# A nanobody against a Bradyrhizobium DUF1476 protein

The target was a DUF1476 domain-containing protein from an unclassified Bradyrhizobium.

Target sequence: MTTFDKREEAFEKKFALEADLKFKAEARGNRLFALWAAEQLGLTGDAAVAYAKEQLAAVFAEGGETAVIRKITGDFAAKGLNFTPDNIRIRWREFFAEALAQLKTGG

Starting nanobody, numbered sequentially along the chain: EVQLVESGGGLVQAGESLRLSCAASGSISSFLLVGWYRQPPGKQREGVAAINADDLTVYAESVKGRFAISKANAKNTVYLQMNSLRPEDTAVYYCKVQGFSRGYWGQGTQVTVSS

Co-folded model of the target and the binder:
Amino acid sequence: MTTFDKREEAFEKKFALEADLKFKAEARGNRLFALWAAEQLGLTGDAAVAYAKEQLAAVFAEGGETAVIRKITGDFAAKGLNFTPDNIRIRWREFFAEALAQLKTGG
Amino acid sequence: EVQLVESGGGLVQAGESLRLSCAASGSISSFLLVGWYRQPPGKQREGVAAINADDLTVYAESVKGRFAISKANAKNTVYLQMNSLRPEDTAVYYCKVQGFSRGYWGQGTQVTVSS
Repeated sequence: MTTFDKREEAFEKKFALEADLKFKAEARGNRLFALWAAEQLGLTGDAAVAYAKEQLAAVFAEGGETAVIRKITGDFAAKGLNFTPDNIRIRWREFFAEALAQLKTGG
Repeated sequence: EVQLVESGGGLVQAGESLRLSCAASGSISSFLLVGWYRQPPGKQREGVAAINADDLTVYAESVKGRFAISKANAKNTVYLQMNSLRPEDTAVYYCKVQGFSRGYWGQGTQVTVSS
């Protein structure tokens, strides 16, 4: 087996590990972001449950990232919070990066 | 790289039941939506049922009272119990999980309900 063959195998294993790591990071990042968003909205108890139901229904009807971002952006705006859709995406990416870092260090 | 694998589809007669399973490669407990969509022959994919991290559920009107979604977080698995099946329930059923930025789809399992 040549140096090129070993490099190709390492590259393939890295891509597979990255895909698995991305799924786990998405799950952890969702939790981190949800906690932050709830704090920004000042939601607790029954109000938080009602809001979670609204989010689920909205994502179910429209689906995808766009529906999630639009819902959050609108809810923040209703509370007078100055976040654009791009601000929300940037904040998510920060939580995703934090989740990745936690998973790489064993958390 | 398969993150979600559906199983449990098949051919049944109207009025019978099926239980679909979707095994995820990791935790699904914190996703905004974990659920089932279906694509009937010649039609667009449509939502069937979904559940969130707090076990809140939503259903398409056409399946309320007949279908029940549940999940087992310890097994990274979501289920769809389909009772009183009708020919119009014939479709490819897809498992989906949706986070804040990414959605993941399974490859689908065929459900065919004959009259």

Every structure and outcome here was predicted by computation, and none was measured in an experiment.

## CDR1 and the target's Phe23

We began with S30H+Q98Y, and the predicted effect was negative. The binder's Ser30 had only grazed the target's Ala27, Asn30 and Arg31, whereas histidine leaned on Phe23 and Lys24. In CDR3, Tyr98 kept glutamine's contacts with the target's Val59 and Gly64, but its hydrogen bond moved from the backbone of Gly64 to that of Glu65. Either ring may have been an awkward fit, and the starting design remained the current lead.

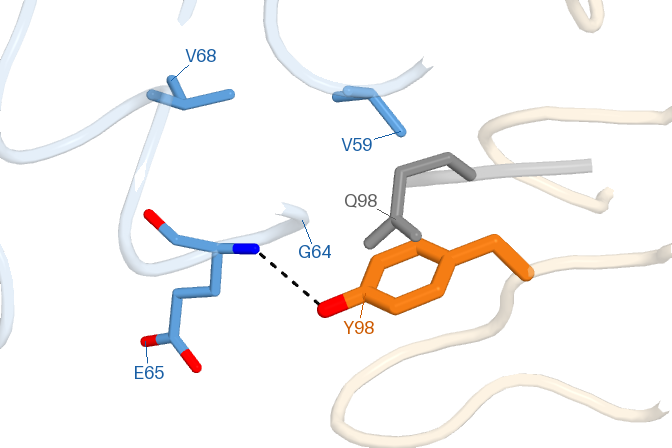
Q98Y beside the target's Val59, Gly64 and Glu65, with the old side chain gray, the new one orange and target residues blue. Dashes in these pictures mark polar contacts in a single prediction; the discussion ignores those that don't recur across predictions.

Step 2, G26E alone, was predicted to weaken binding. Like the glycine, the glutamate just brushed the target's Phe23, while the binder's Phe100 lost a backbone hydrogen bond to the target's Glu26. An acid may be unwelcome so near the target's Asp20.

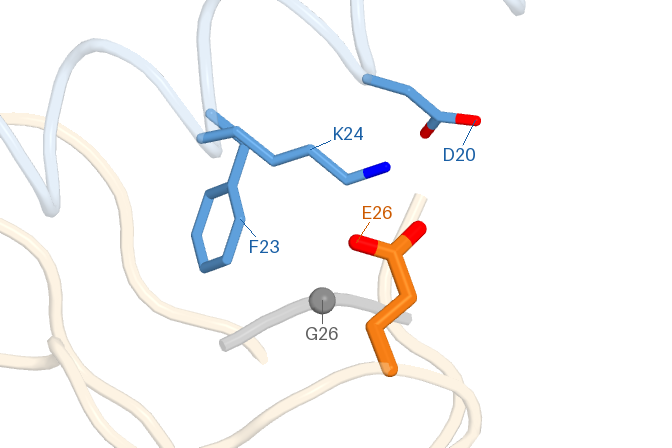
G26E near the target's Asp20, Phe23 and Lys24.

With S30L+K96S+G99Y in step 3, the nanobody was far less likely to bind, by the model. All three original residues had been at the margins of contact, and the variant could not be placed reliably. Crowding by leucine or tyrosine is plausible, but there were no new contacts to test that against.

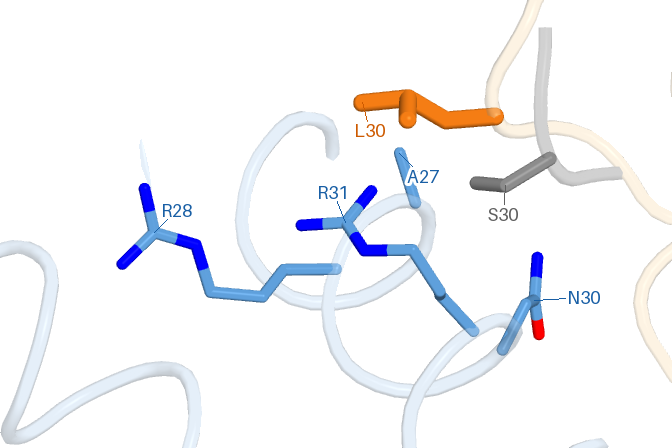
S30L, overlaid on the earlier design's pose, by the target's Ala27, Asn30 and Arg31.

## Around the target's Leu56 and Trp92

Step 4, L33P+Y59W, brought a predicted loss. The binder's Leu33 had rested against a hydrophobic patch, the target's Leu56, Val59 and Phe60. Proline hardly reached it, Trp59 in CDR2 found no lasting contact, and the pose shifted. Proline is short and constrains the backbone, which makes it the likelier suspect.

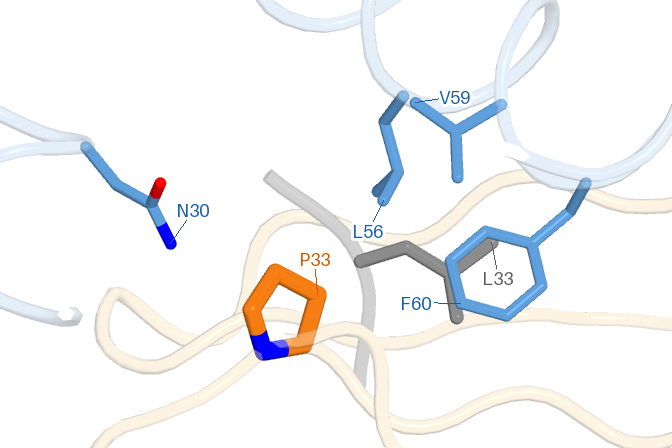
L33P facing the target's Leu56, Val59 and Phe60.

In step 5, T57I+V58I+S101F left predicted binding essentially unchanged. Binder position 57 stayed peripheral, and Ile58 met the target's Leu56, Ala57 and Phe60 just as valine had. Phe101 gave up serine's hydrogen bonds to the target's Glu26 and Trp92 for a largely hydrophobic setting that included Phe33, Ile69 and Ile88, while the binder's Phe100 lost touch with Trp92. Gains and losses may have cancelled, and we kept the current lead.

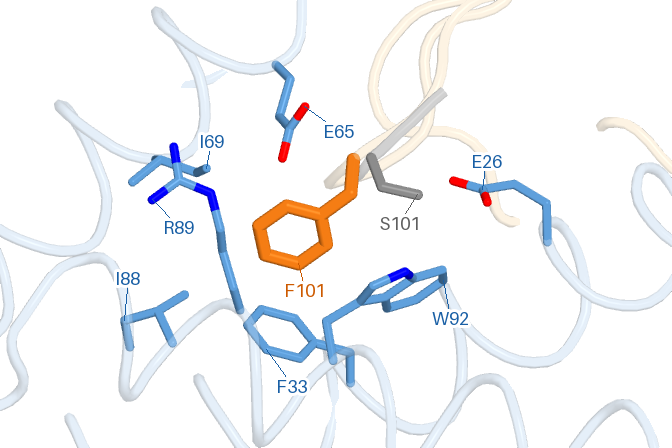
S101F among the target's Phe33, Glu65, Ile69, Ile88 and Trp92.

G26L+L56F+G99E, step 6, was predicted to diminish binding. The binder's Leu26 now lay against the target's Phe23, and Phe56 kept leucine's partners, the target's Val49, Ala52 and Lys53. But Glu99 put a negative charge close to the target's Glu26, and that repulsion is the readiest explanation.

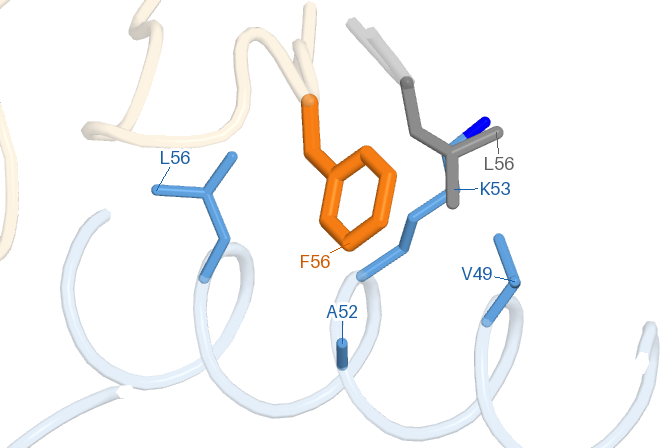
L56F against the target's Val49, Ala52 and Lys53.

## The loops around the target's Glu26

Step 7 combined A50W+R102Y+Y104H, for a large predicted loss. The binder's Ala50 had touched the target's Phe60, Arg102 had formed a salt bridge with Glu26, and Tyr104 had lain against Phe23. No dependable pose emerged for the variant. Tyrosine cannot make that salt bridge, and tryptophan may not fit in alanine's space, but the causes could not be separated.

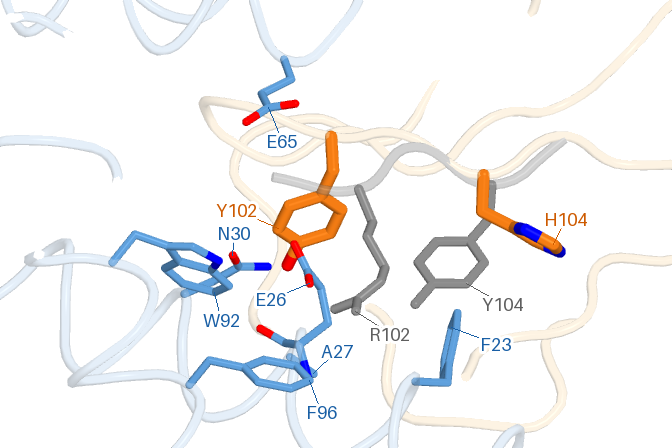
R102Y+Y104H, overlaid on the earlier design's pose, near the target's Phe23, Glu26 and Phe96.

Step 8 was a single replacement, S30G, and it was predicted to strengthen binding. Glycine skimmed the target's Ala27, Asn30 and Arg31 just as serine had, so the contacts do not explain the gain. Perhaps it let CDR1 bend more comfortably. This became the current lead.

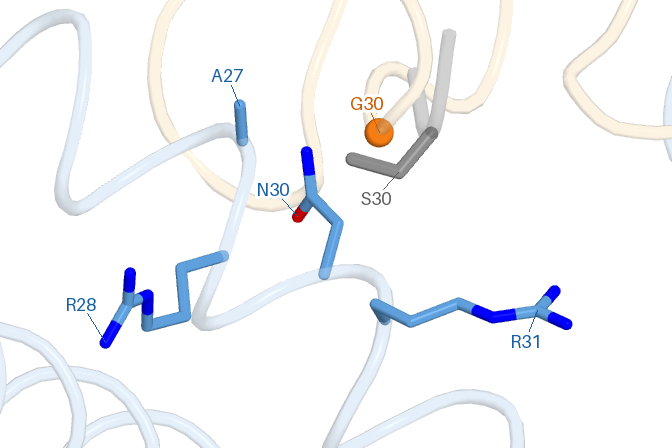
S30G alongside the target's Ala27, Asn30 and Arg31.

For G99R+F100W+S101I in step 9, the predicted effect was strongly negative. The binder's Arg99 gained a salt bridge with the target's Glu26. However, Phe100 had nestled among the target's Phe33, Val68, Ile69, Ile72, Ile88 and Trp92, and tryptophan retained only Trp92. The backbone hydrogen bonds from binder positions 100 and 101 also disappeared. The loop seems to have come out of its pocket, at a cost the salt bridge could not repay.

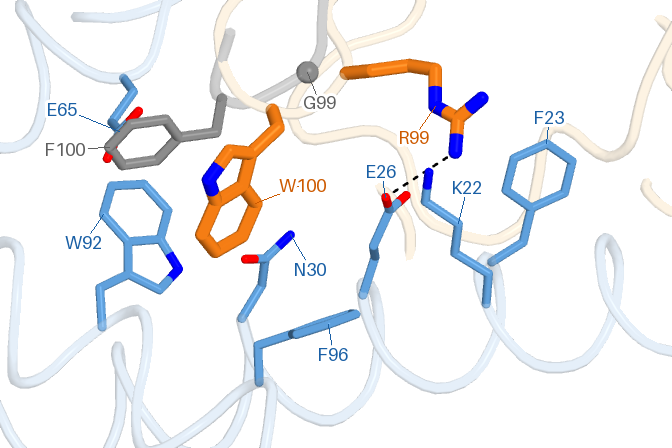
G99R+F100W near the target's Phe23, Glu26 and Trp92, with the old binder overlaid on the new pose.

Step 10, L32I+L33I+Y104F, was predicted to weaken binding sharply. The binder's Ile32 still met the target's Val68, Ile33 still covered the Phe60 patch, and Phe104 still lay against Phe23. Elsewhere, the binder's Tyr37 and Phe100 lost hydrogen bonds to the target's Phe60 and Glu26, respectively. Small changes of shape may have spread through the interface, though the contacts hardly explain so large a drop.

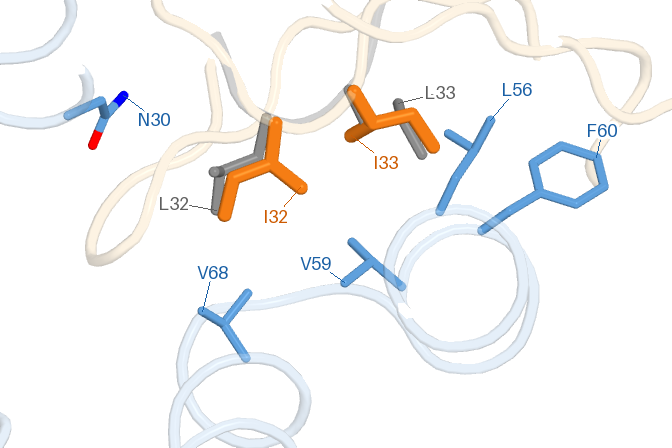
L32I+L33I by the target's Leu56, Val59, Phe60 and Val68.

G30S+F31Y+R102F in step 11 made the design much less likely to bind, by the model. It restored the less favored serine at binder position 30. Tyr31 only grazed the target's Phe23, where phenylalanine had rested against Phe23, Glu26 and Ala27. Phe102 stayed near the target's Glu26 but lost arginine's salt bridge and backbone hydrogen bond. All three replacements could have contributed.

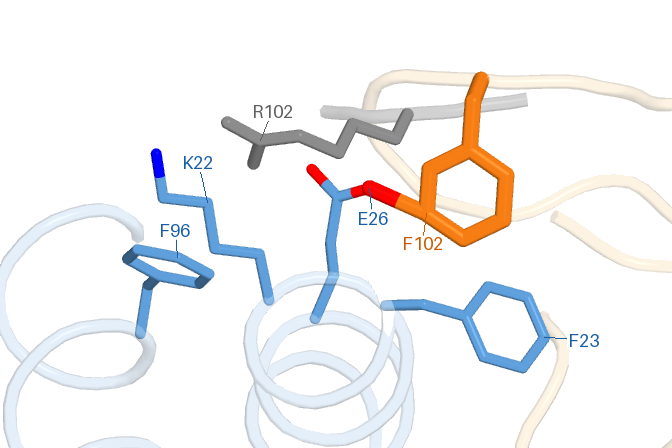
R102F near the target's Lys22, Phe23, Glu26 and Phe96.

## CDR2 and the edge of CDR1

Step 12, S29T+I51M, made no real difference to predicted binding. The binder's Thr29 just reached the target's Ala27, and Met51 brushed the target's Leu56 as isoleucine had. Such marginal positions probably had little to offer, and the current lead stood.

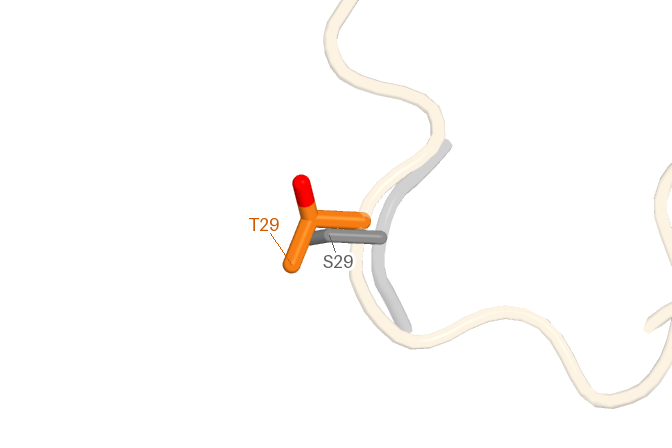
S29T, with no target residue close enough to be drawn.

Step 13 tried I51M+L56G, and the predicted effect was positive. Binder position 51 stayed marginal, while glycine gave up leucine's contacts with the target's Val49, Ala52 and Lys53. The binder's Asn52 then hydrogen-bonded to the backbone of the target's Ala52, and its Asp54 reached Val49. Removing the leucine may have let CDR2 settle differently. Step 12 points toward L56G as the cause, though it was never tested alone. Both replacements were carried forward.

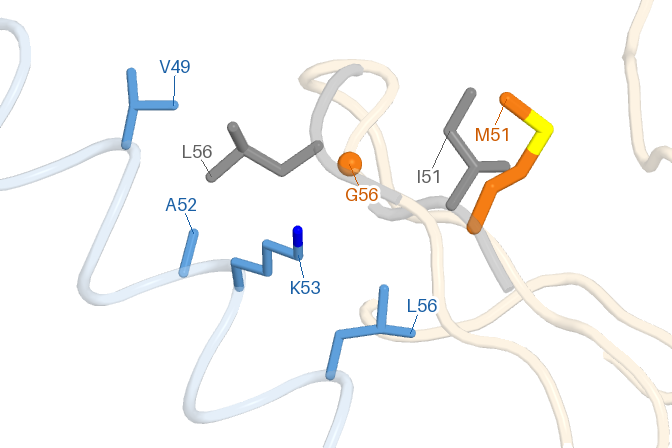
I51M+L56G near the target's Val49, Ala52, Lys53 and Leu56.

G26N+L32I+A53G in step 14 was predicted to boost binding. The binder's Asn26 hydrogen-bonded to the target's Asp20 and lay against Phe23 and Lys24. Unlike the glutamate of step 2, a neutral amide can readily donate a hydrogen bond to an acid. The binder's Ile32 added the target's Gln55 and Val59 to its Val68 contact, which it had not done in step 10, and position 53 stayed clear of the target. The credit could not be divided, and all three joined the current lead.

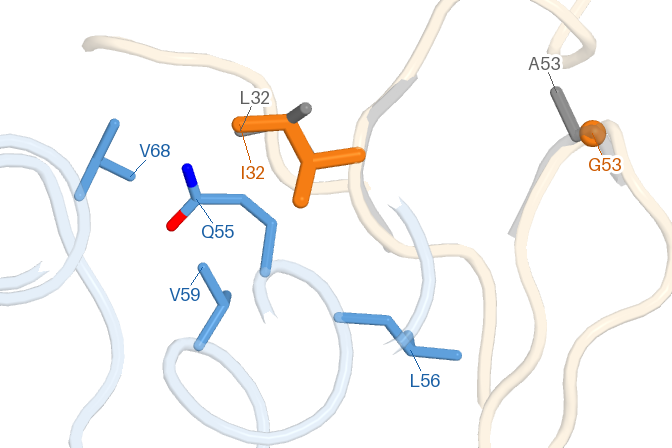
L32I+A53G, shown with the target's Gln55, Leu56, Val59 and Val68.

## Where CDR1 and CDR3 meet the target

Step 15, G30V+G99I, produced a steep predicted loss. The binder's Val30 pressed against the target's Phe23 and Ala27, and Ile99 against Glu26, where the glycines had made only glancing contact. Meanwhile the binder's Asn26 lost its hydrogen bond to Asp20, and Phe31 lost contact with the target's Glu26. The branched side chains may have pushed the loops out of place.

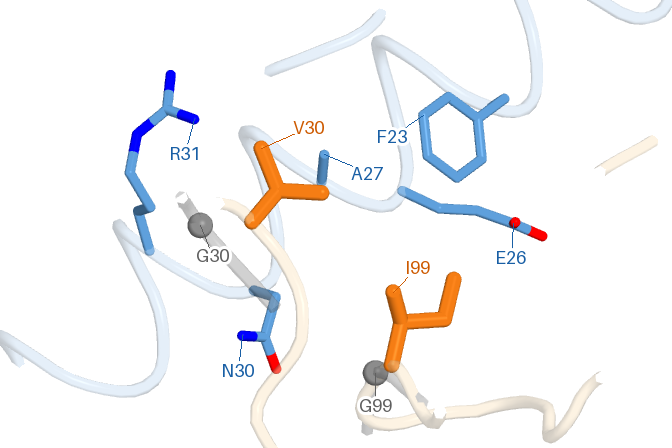
G30V+G99I by the target's Phe23, Glu26 and Ala27.

In step 16, G56S+Q98N+S101R was predicted to diminish binding greatly. The binder's Ser56 reached the target's Lys53, and Asn98 kept glutamine's contact with Val59. Arg101 traded serine's hydrogen bond to the target's Glu65 for a salt bridge with Glu26, but the binder's Phe100 lost contact with Glu65, Ile69 and Ile88. As in step 9, a new salt bridge came with a less well seated ring, which may explain the result.

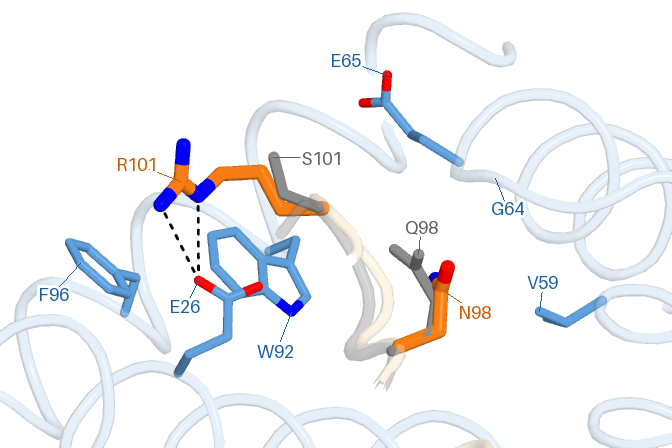
Q98N+S101R near the target's Glu26, Val59, Glu65 and Trp92.

## What this target wants

The best design came from step 14 and carried G26N+S30G+L32I+I51M+A53G+L56G. It was far more likely to bind than the starting nanobody, by the model, and its interface was predicted with confidence.

Final nanobody: EVQLVESGGGLVQAGESLRLSCAASNSISGFILVGWYRQPPGKQREGVAAMNGDDGTVYAESVKGRFAISKANAKNTVYLQMNSLRPEDTAVYYCKVQGFSRGYWGQGTQVTVSS

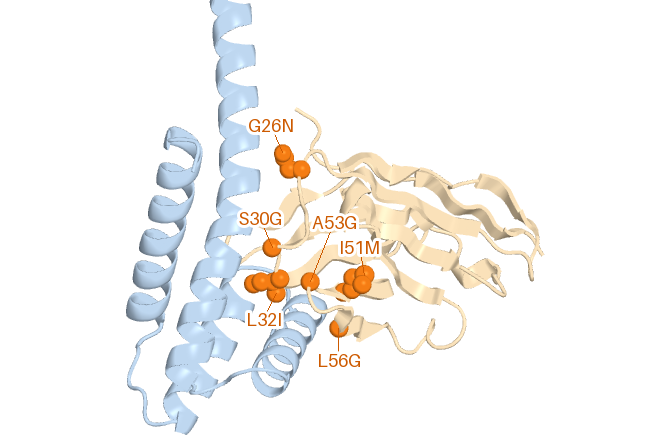
The final complex, with the target pale blue, the binder pale orange and side chains that differ from the start as orange spheres.

The predictions favored a CDR3 with Phe100 seated among the target's Phe33, Val68, Ile69, Ile88 and Trp92. The binder's backbone at positions 100 to 102 hydrogen-bonded to the target's Glu26, and Arg102 supplied the salt bridge.

They also favored covering two hydrophobic surfaces. The binder's Phe31 and Tyr104 lay against the target's Phe23, with Asn26 bonding to Asp20 nearby. The binder's Ile32, Leu33, Ala50 and Val58 shared the patch around the target's Leu56, Val59 and Phe60, where modest nonpolar side chains served well.

At the edges, the models preferred small residues: glycine at binder position 30 most clearly, and probably at 56 and 99, where the evidence came from combined replacements. They argued against an acid at binder position 26 and, less directly, against an acid at 99, proline at 33 or removing Arg102. Above all, extra contacts and salt bridges were not predicted to pay when Phe100's place in its pocket was lost or loosened.